Editing a nanobody against a bacterial GIY-YIG protein

The starting design is a nanobody that the prediction cannot place with confidence on its target, a bacterial GIY-YIG domain-containing protein. All structures and binding changes here are computed from predicted interfaces, with nothing measured.

Target: MARWFCYLLECADGSLYTGITPALERRVRRHNDGSASKYTRARRPVRLVWAEPWPDRASASRREWHVKRLPRVAKRTLALRGAETR

Starting nanobody: QVKLEESGGGLVQAGGSLRLSCAASERRSSDDNWAWFRQAPGAEREFVAVIKWKDGSTYYADSVKGRFTISRDNAKVTVYLQMNNLKREDTAVYFCAVNQFRRIITNSQLYVYWGQGTQVTVSS

The predicted pose of the binder on its target:
């Protein structure tokens, strides 16, 4: 099964934050606690709106790089699709 | 932040029934997958059942299909798990969880909001 995820958070101001993690629950909690990043700390609360599984950190990082560079409309399209099914 | 509180666990004899409740502090319109998972000692969390809040569709693990029913009460922001014909193998801590994805999700790693769990013990 997947060891890593590339994910999008929707921040309180409507902006989208891209990241990777092996543990989505812990990472989202840390964002909302203000201990994950300066960007999301200032824009709490955040919610998980998209996640995509990857076999390792390297592949998730490559996906993260690509997703960060997507236009806002394209990121919103990912969020509408949601996570991969089972 | 939504807070989830499970209740209704306890000790029951095999063949008996229990109803678990999961109450939420608030309902957010994006919270659409409401699921039950369970974990026996030394095991990984196992998917049990999920209900989609918006359309009411449900999905069950094969091991509980026909015996367990998941349902919701919109007015109370509460999800229930009716467990009938309980077996010793159903003994576990049962957790309620929520995520905001559009599709039915059975993978526990994609659930972000979790309750503290309620113990169900099936004897003899």
């Amino acid at each position: 099964m997947a060891r890593w995820f590339c994910y999008l958070l929707e921040c309180a101001d409507g902006s989208l934050y891209t990241g990777i993690t092996p543990a989505l629950e812990r990472r989202v909690r840390r964002h909302n606690d203000g201990s994950a990043s300066k960007y999301t700390r200032a824009r709490r609360p955040v919610r998980l709106v998209w996640a995509e599984p990857w076999p390792d950190r390297a592949s998730a990082s490559r996906r993260e790089w690509h997703v960060k560079r997507l236009p806002r409309v394209a990121k919103r399209t990912l969020a509408l699709r949601g996570a991969e099914t089972r | 932040q939504v807070k989830l509180e499970e209740s209704g666990g306890g000790l029951v004899q095999a063949g008996g029934s229990l109803r678990l409740s999961c109450a939420a502090s608030e309902r957010r319109s994006s919270d659409d997958n409401w699921a039950w998972f369970r974990q026996a000692p030394g095991a990984e969390r196992e998917f049990v059942a999920v209900i989609k809040w918006k359309d009411g569709s449900t999905y069950y693990a094969d091991s509980v299909k026909g015996r367990f029913t998941i349902s919701r009460d919109n007015a109370k922001v509460t999800v229930y798990l009716q467990m009938n014909n309980l077996k010793r193998e159903d003994t576990a801590v049962y957790f309620c969880a929520v995520n905001q994805f559009r599709r039915i999700i059975t993978n526990s790693q994609l659930y972000v909001y979790w309750g503290q769990g309620t113990q169900v013990t099936v004897s003899s």

Residues are numbered sequentially along each chain, without an antibody numbering scheme. Every edit is to the nanobody, in its CDR3 loop unless noted, and each variant is compared with the working design, the best so far.

1. What does Thr106Gln do? With the pose uncertain, the threonine has no known partner. Result: the variant ranks about the same and is set aside. The longer glutamine finds no stable contact.

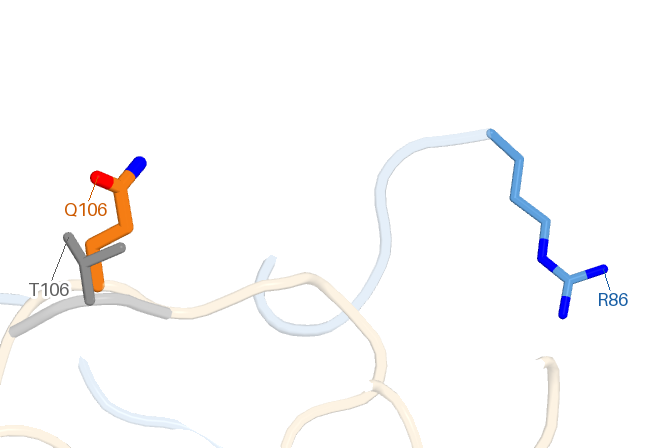
Thr106Gln near the target's Arg86, with the old side chain gray, the new one orange and target residues blue. These views use one predicted model apiece and draw its polar contacts as dashes; a bond that most other predictions lack is treated as absent in the text.

2. How does Leu110Lys fare, replacing a hydrophobic side chain of unknown contacts with a positive one? Result: it ranks worse. The pose stays unresolved, so no contact explains why.

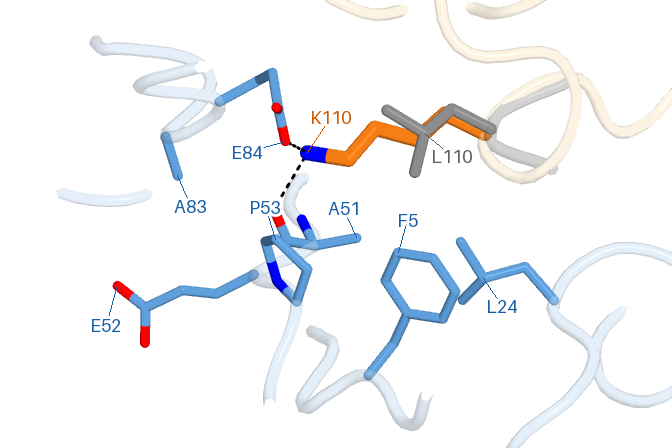
Leu110Lys with the target's Phe5, Leu24, Ala51 and Ala83.

3. What about Tyr113Val, which swaps an unplaced aromatic ring for a small branched group? Result: the ranking is essentially unchanged, and the edit is dropped. Valine makes no lasting contact with the target.

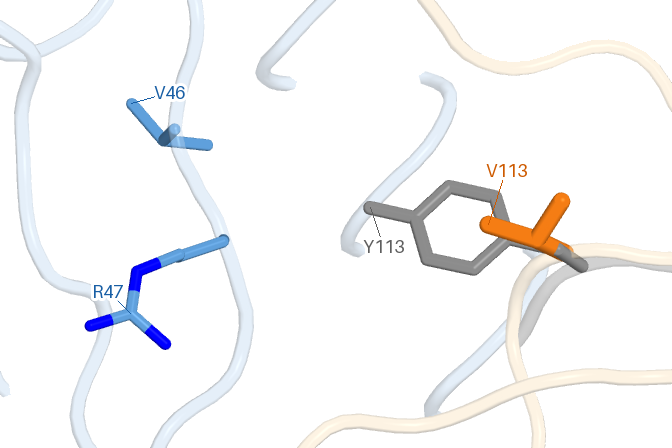
Tyr113Val with the target's Val46 and Arg47.

4. What follows from Arg103Leu, removing a positive charge whose partners are not established? Result: the modelled interface deteriorates. The nanobody still has no reliable placement, leaving the cause open.

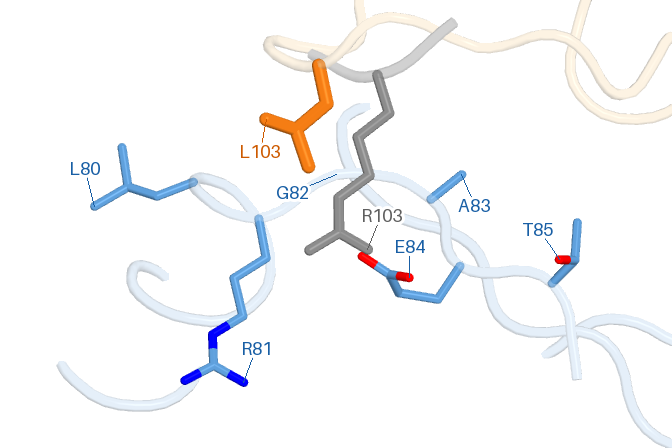
Arg103Leu with the target's Leu80, Arg81 and Gly82.

5. How does Val112Met compare, putting a longer, flexible side chain where the valine's contacts are unknown? Result: this variant also ranks worse, with a pose too uncertain to suggest a reason.

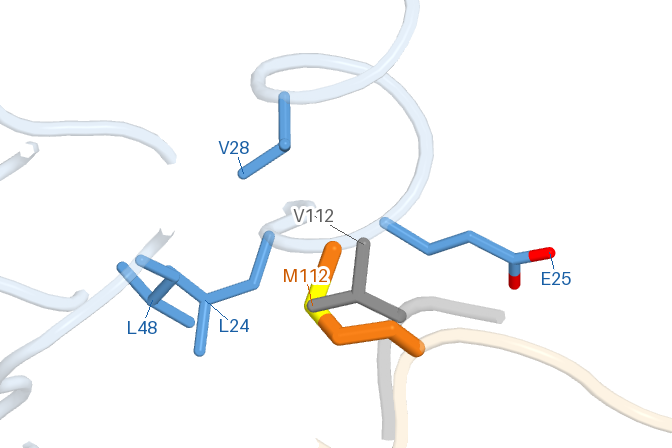
Val112Met with the target's Leu24, Glu25 and Val28.

6. What does Asn107Asp do, giving an unplaced asparagine a negative charge at nearly the same size? Result: the modelled interface improves greatly, and this becomes the working design. Asp107 forms a salt bridge with the target's Arg3, a charge pairing that plausibly anchors the loop.

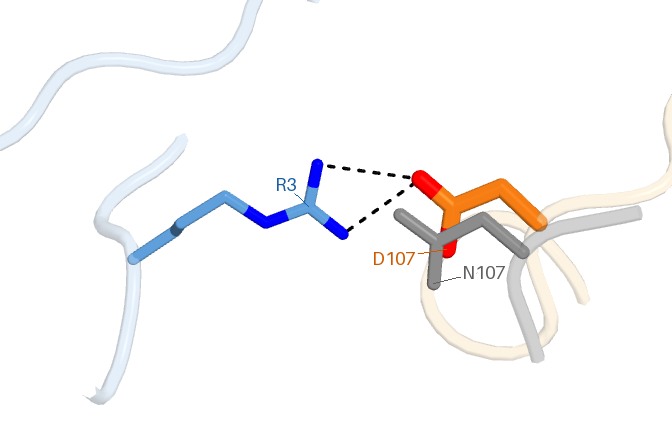
Asn107Asp with the target's Arg3.

7. What happens with Phe101Leu? The phenylalanine lies against the target's strand residues Leu48, Val49 and Trp50 and loop residues Gly82 and Ala83. Result: the variant ranks far better and is carried forward. Leucine keeps Leu48, Val49 and Ala83. It touches less, but a smaller hydrophobic group may sit more comfortably between strand and loop.

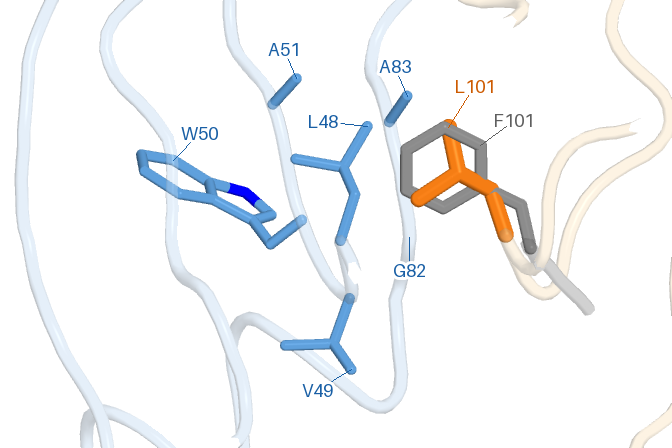
Phe101Leu with the target's Leu48, Val49, Trp50 and Ala83.

8. What about Arg102Gly, removing a side chain that rests on the target's helical Leu80? Result: the modelled interface deteriorates. Glycine only grazes Gly82, and the nanobody's Arg103 loses its packing with Arg81, although its Trp114 reaches Glu25. Lost packing and a floppier loop could both contribute.

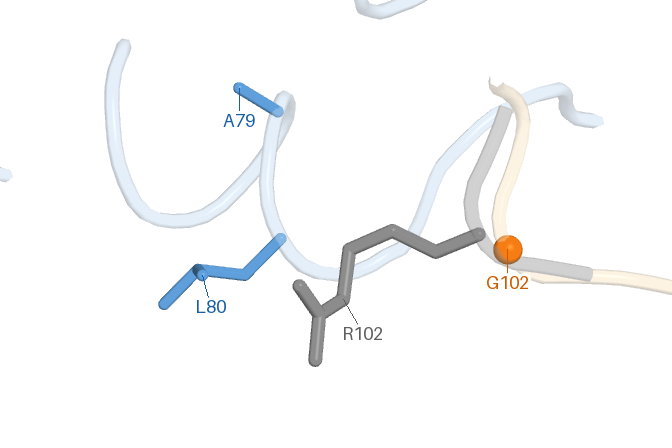
Arg102Gly with the target's Ala79 and Leu80.

9. How do Asp31Thr in CDR1, Lys54Arg in CDR2 and Gln100Glu fare together? Only the glutamine has a steady partner, the target's Arg47. Result: the ranking holds level, and the working design stays. Glu100 leans on Arg47 without forming a salt bridge, the other edited residues remain unengaged, and the nanobody's Trp114 meets Glu25.

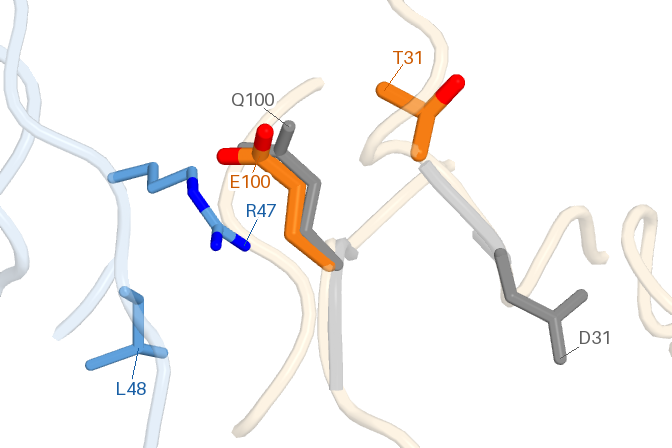
Gln100Glu and Asp31Thr, with the target's Arg47 and Leu48.

10. What does Leu110Phe do, where leucine touches the target's Phe5 and Ala83? Result: the modelled interface improves, and the edit is kept. The ring retains both partners and adds Ala51, Pro53 and Thr85. Fuller coverage of this largely nonpolar patch seems to outweigh Arg103 losing its packing with the target's Arg81.

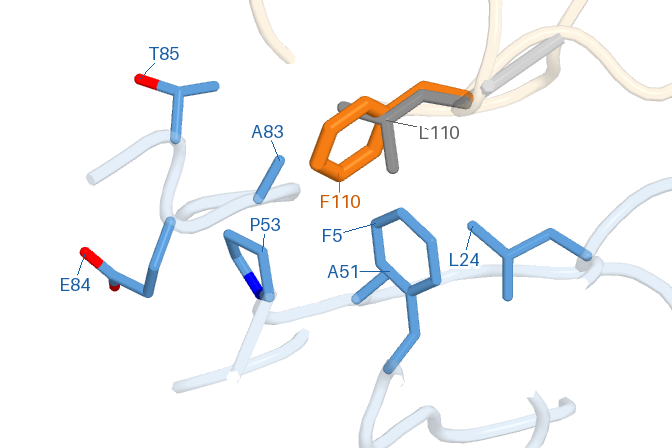
Leu110Phe with the target's Phe5, Ala51, Pro53 and Ala83.

11. What comes of combining Arg28Thr in CDR1 with Ile105Thr and Gln109Gly? Arg28 has no steady partner, Ile105 brushes the target's Ala83 and Thr85, and Gln109 hydrogen-bonds to Arg3 and touches Phe5. Result: the variant ranks better and becomes the working design. Thr28 stays unengaged, Thr105 settles against Ala83 as Arg103 leaves it, and Gly109 only skims Arg3, Phe5 and Leu24. Smaller residues may let the loop seat better despite the lost hydrogen bond, but no single edit can be credited.

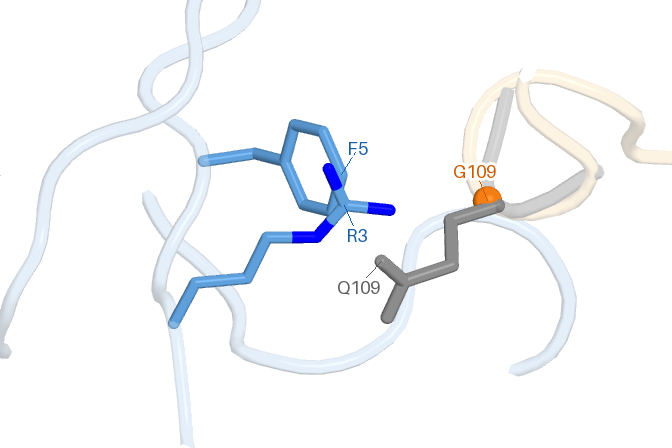
Gln109Gly with the target's Arg3 and Phe5.

12. What about Gln100Arg, Arg103Asp and Asp107Met together? Gln100 contacts the target's Arg47, Arg103 now lies along Arg81 and hydrogen-bonds to its backbone, and Asp107 pairs with Arg3. Result: the modelled interface deteriorates sharply, and the pose becomes uncertain. Methionine cannot form the salt bridge, aspartate cannot donate arginine's hydrogen bond, and Arg100 may repel Arg47. Any of these could be responsible.

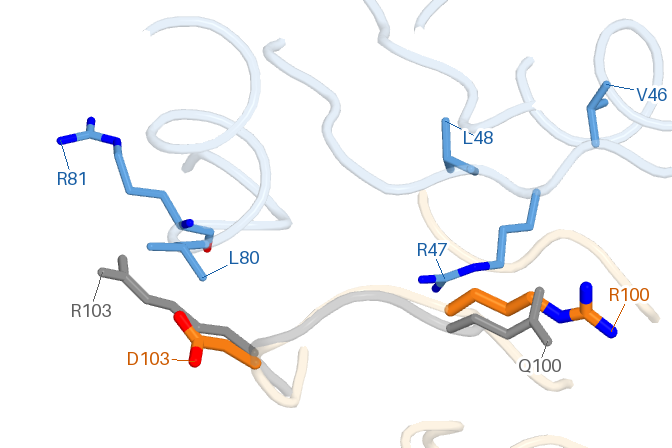
Gln100Arg and Arg103Asp overlaid on the working design's pose, with the target's Arg47, Leu80 and Arg81.

13. How do Arg102Trp, Phe110Tyr and Tyr113Ile combine? Arg102 touches the target's Leu80, Phe110 covers Phe5, Ala51, Pro53 and Ala83, and Tyr113 grazes Asn32 and Val46. Result: the variant ranks worse. Trp102 keeps Leu80, Tyr110 trades Pro53 for a hydrogen bond to the backbone of Glu84, and Ile113 has no steady partner. The contacts do not single out a cause.

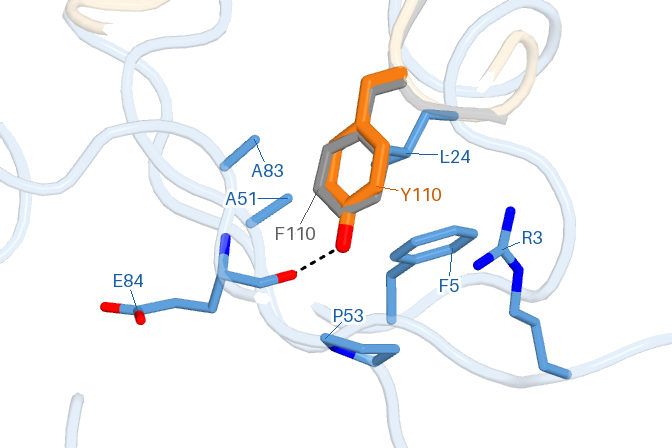
Phe110Tyr with the target's Phe5, Ala51, Pro53 and Glu84.

14. What does Asp107Asn do, restoring the original residue at the salt bridge with the target's Arg3? Result: the modelled interface deteriorates. Asparagine merely brushes Met1, Thr85 and Arg86. The loop's contacts also shift: Leu101 and Thr105 leave the target's Ala83, Leu101 trades Gly82 for Trp50, and Arg102 gains Gly82 and a hydrogen bond to Leu80's backbone. The charge appears to help position the whole loop.

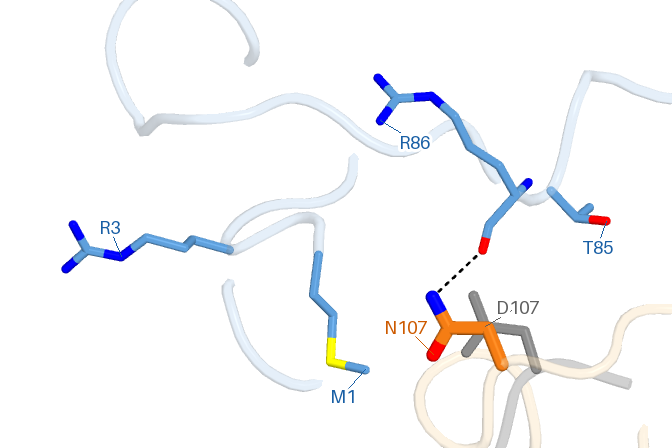
Asp107Asn with the target's Met1, Arg3, Thr85 and Arg86.

15. What happens with Phe110Val, where the ring spans the target's Phe5, Ala51, Pro53 and Ala83? Result: the variant ranks worse. Valine keeps Phe5 and Ala83 and finds Leu24, but misses Ala51 and Pro53, while Leu101 loses Gly82 and Thr105 loses Ala83. Valine is probably too small for this patch.

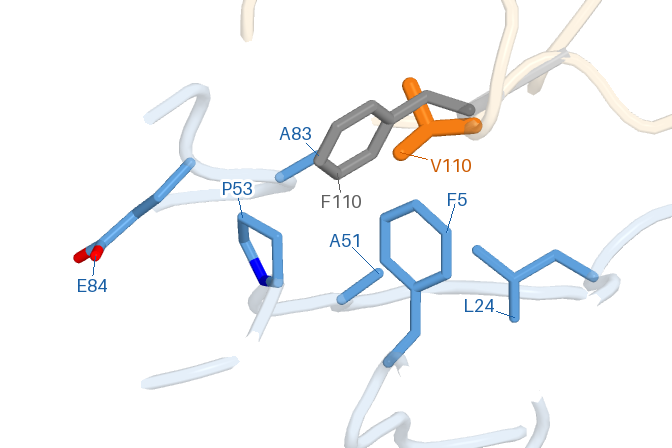
Phe110Val with the target's Phe5, Leu24, Ala51 and Pro53.

16. How does Leu101Tyr fare, where leucine sits among the target's Leu48, Val49, Gly82 and Ala83? Result: it ranks far worse. Tyrosine gains Trp50 but loses Gly82, and Thr105 comes away from Ala83. As with phenylalanine, an aromatic ring seems too bulky here.

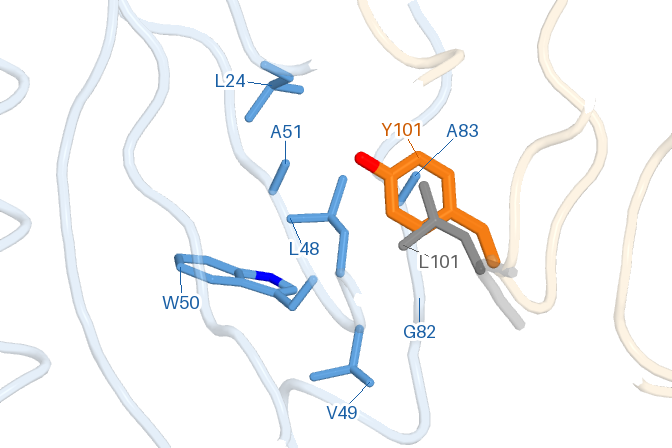
Leu101Tyr with the target's Leu48, Val49, Trp50 and Ala83.

17. What do Arg103Leu, Asp107Glu and Tyr113Phe do together? The old residues respectively hydrogen-bond to the target's Arg81 backbone, pair with Arg3, and graze Asn32 and Val46. Result: the modelled interface deteriorates severely. Leu103 touches Gly82 instead, and neither Glu107 nor Phe113 holds a contact. Leu101 again trades Gly82 for Trp50, and Thr105 loses Ala83. Charge alone may not secure the salt bridge, though the combined edits prevent a firm conclusion.

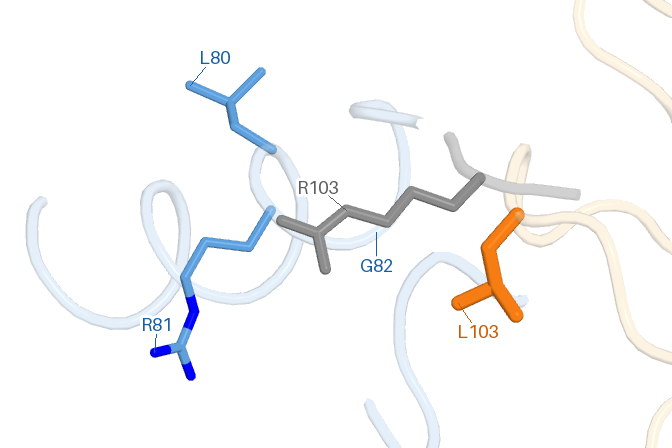
Arg103Leu with the target's Leu80, Arg81 and Gly82.

The best design is variant 11, carrying Arg28Thr, Phe101Leu, Ile105Thr, Asn107Asp, Gln109Gly and Leu110Phe. It ranks far better than the start, and its interface is confidently predicted.

Final nanobody: QVKLEESGGGLVQAGGSLRLSCAASERTSSDDNWAWFRQAPGAEREFVAVIKWKDGSTYYADSVKGRFTISRDNAKVTVYLQMNNLKREDTAVYFCAVNQLRRITTDSGFYVYWGQGTQVTVSS

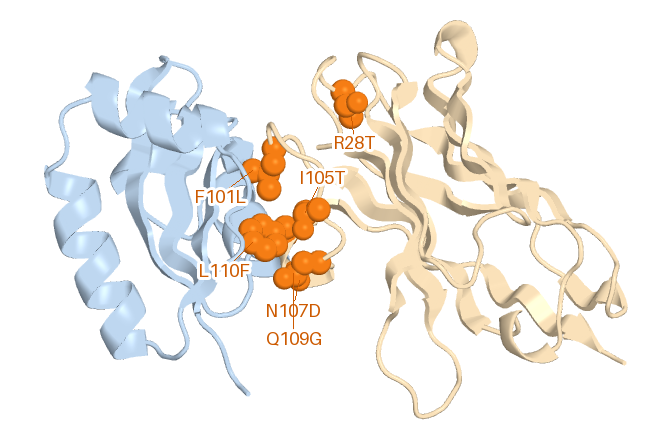
The final complex, with the target pale blue, the nanobody pale orange and side chains that differ from the start as orange spheres.

For this target, the predictions favor a CDR3 that joins a charge pair to well-sized hydrophobic contacts. They favor aspartate at 107 facing the target's Arg3, leucine at 101 against Leu48, Val49, Gly82 and Ala83, and phenylalanine at 110 across Phe5, Ala51, Pro53 and Ala83.

In support, the nanobody's Arg102 rests on Leu80, Arg103 bonds to the Arg81 backbone, Gln100 meets Arg47, and Thr105 touches Ala83. Val112 sits against the target's helix at Leu24, Glu25 and Val28, with framework residue Trp114 also on Glu25.

The predictions argue against removing the charge at 107, aromatic rings at 101, valine or lysine at 110, glycine at 102, leucine at 103 and methionine at 112. At position 101 especially, they favor a good fit over touching more of the target.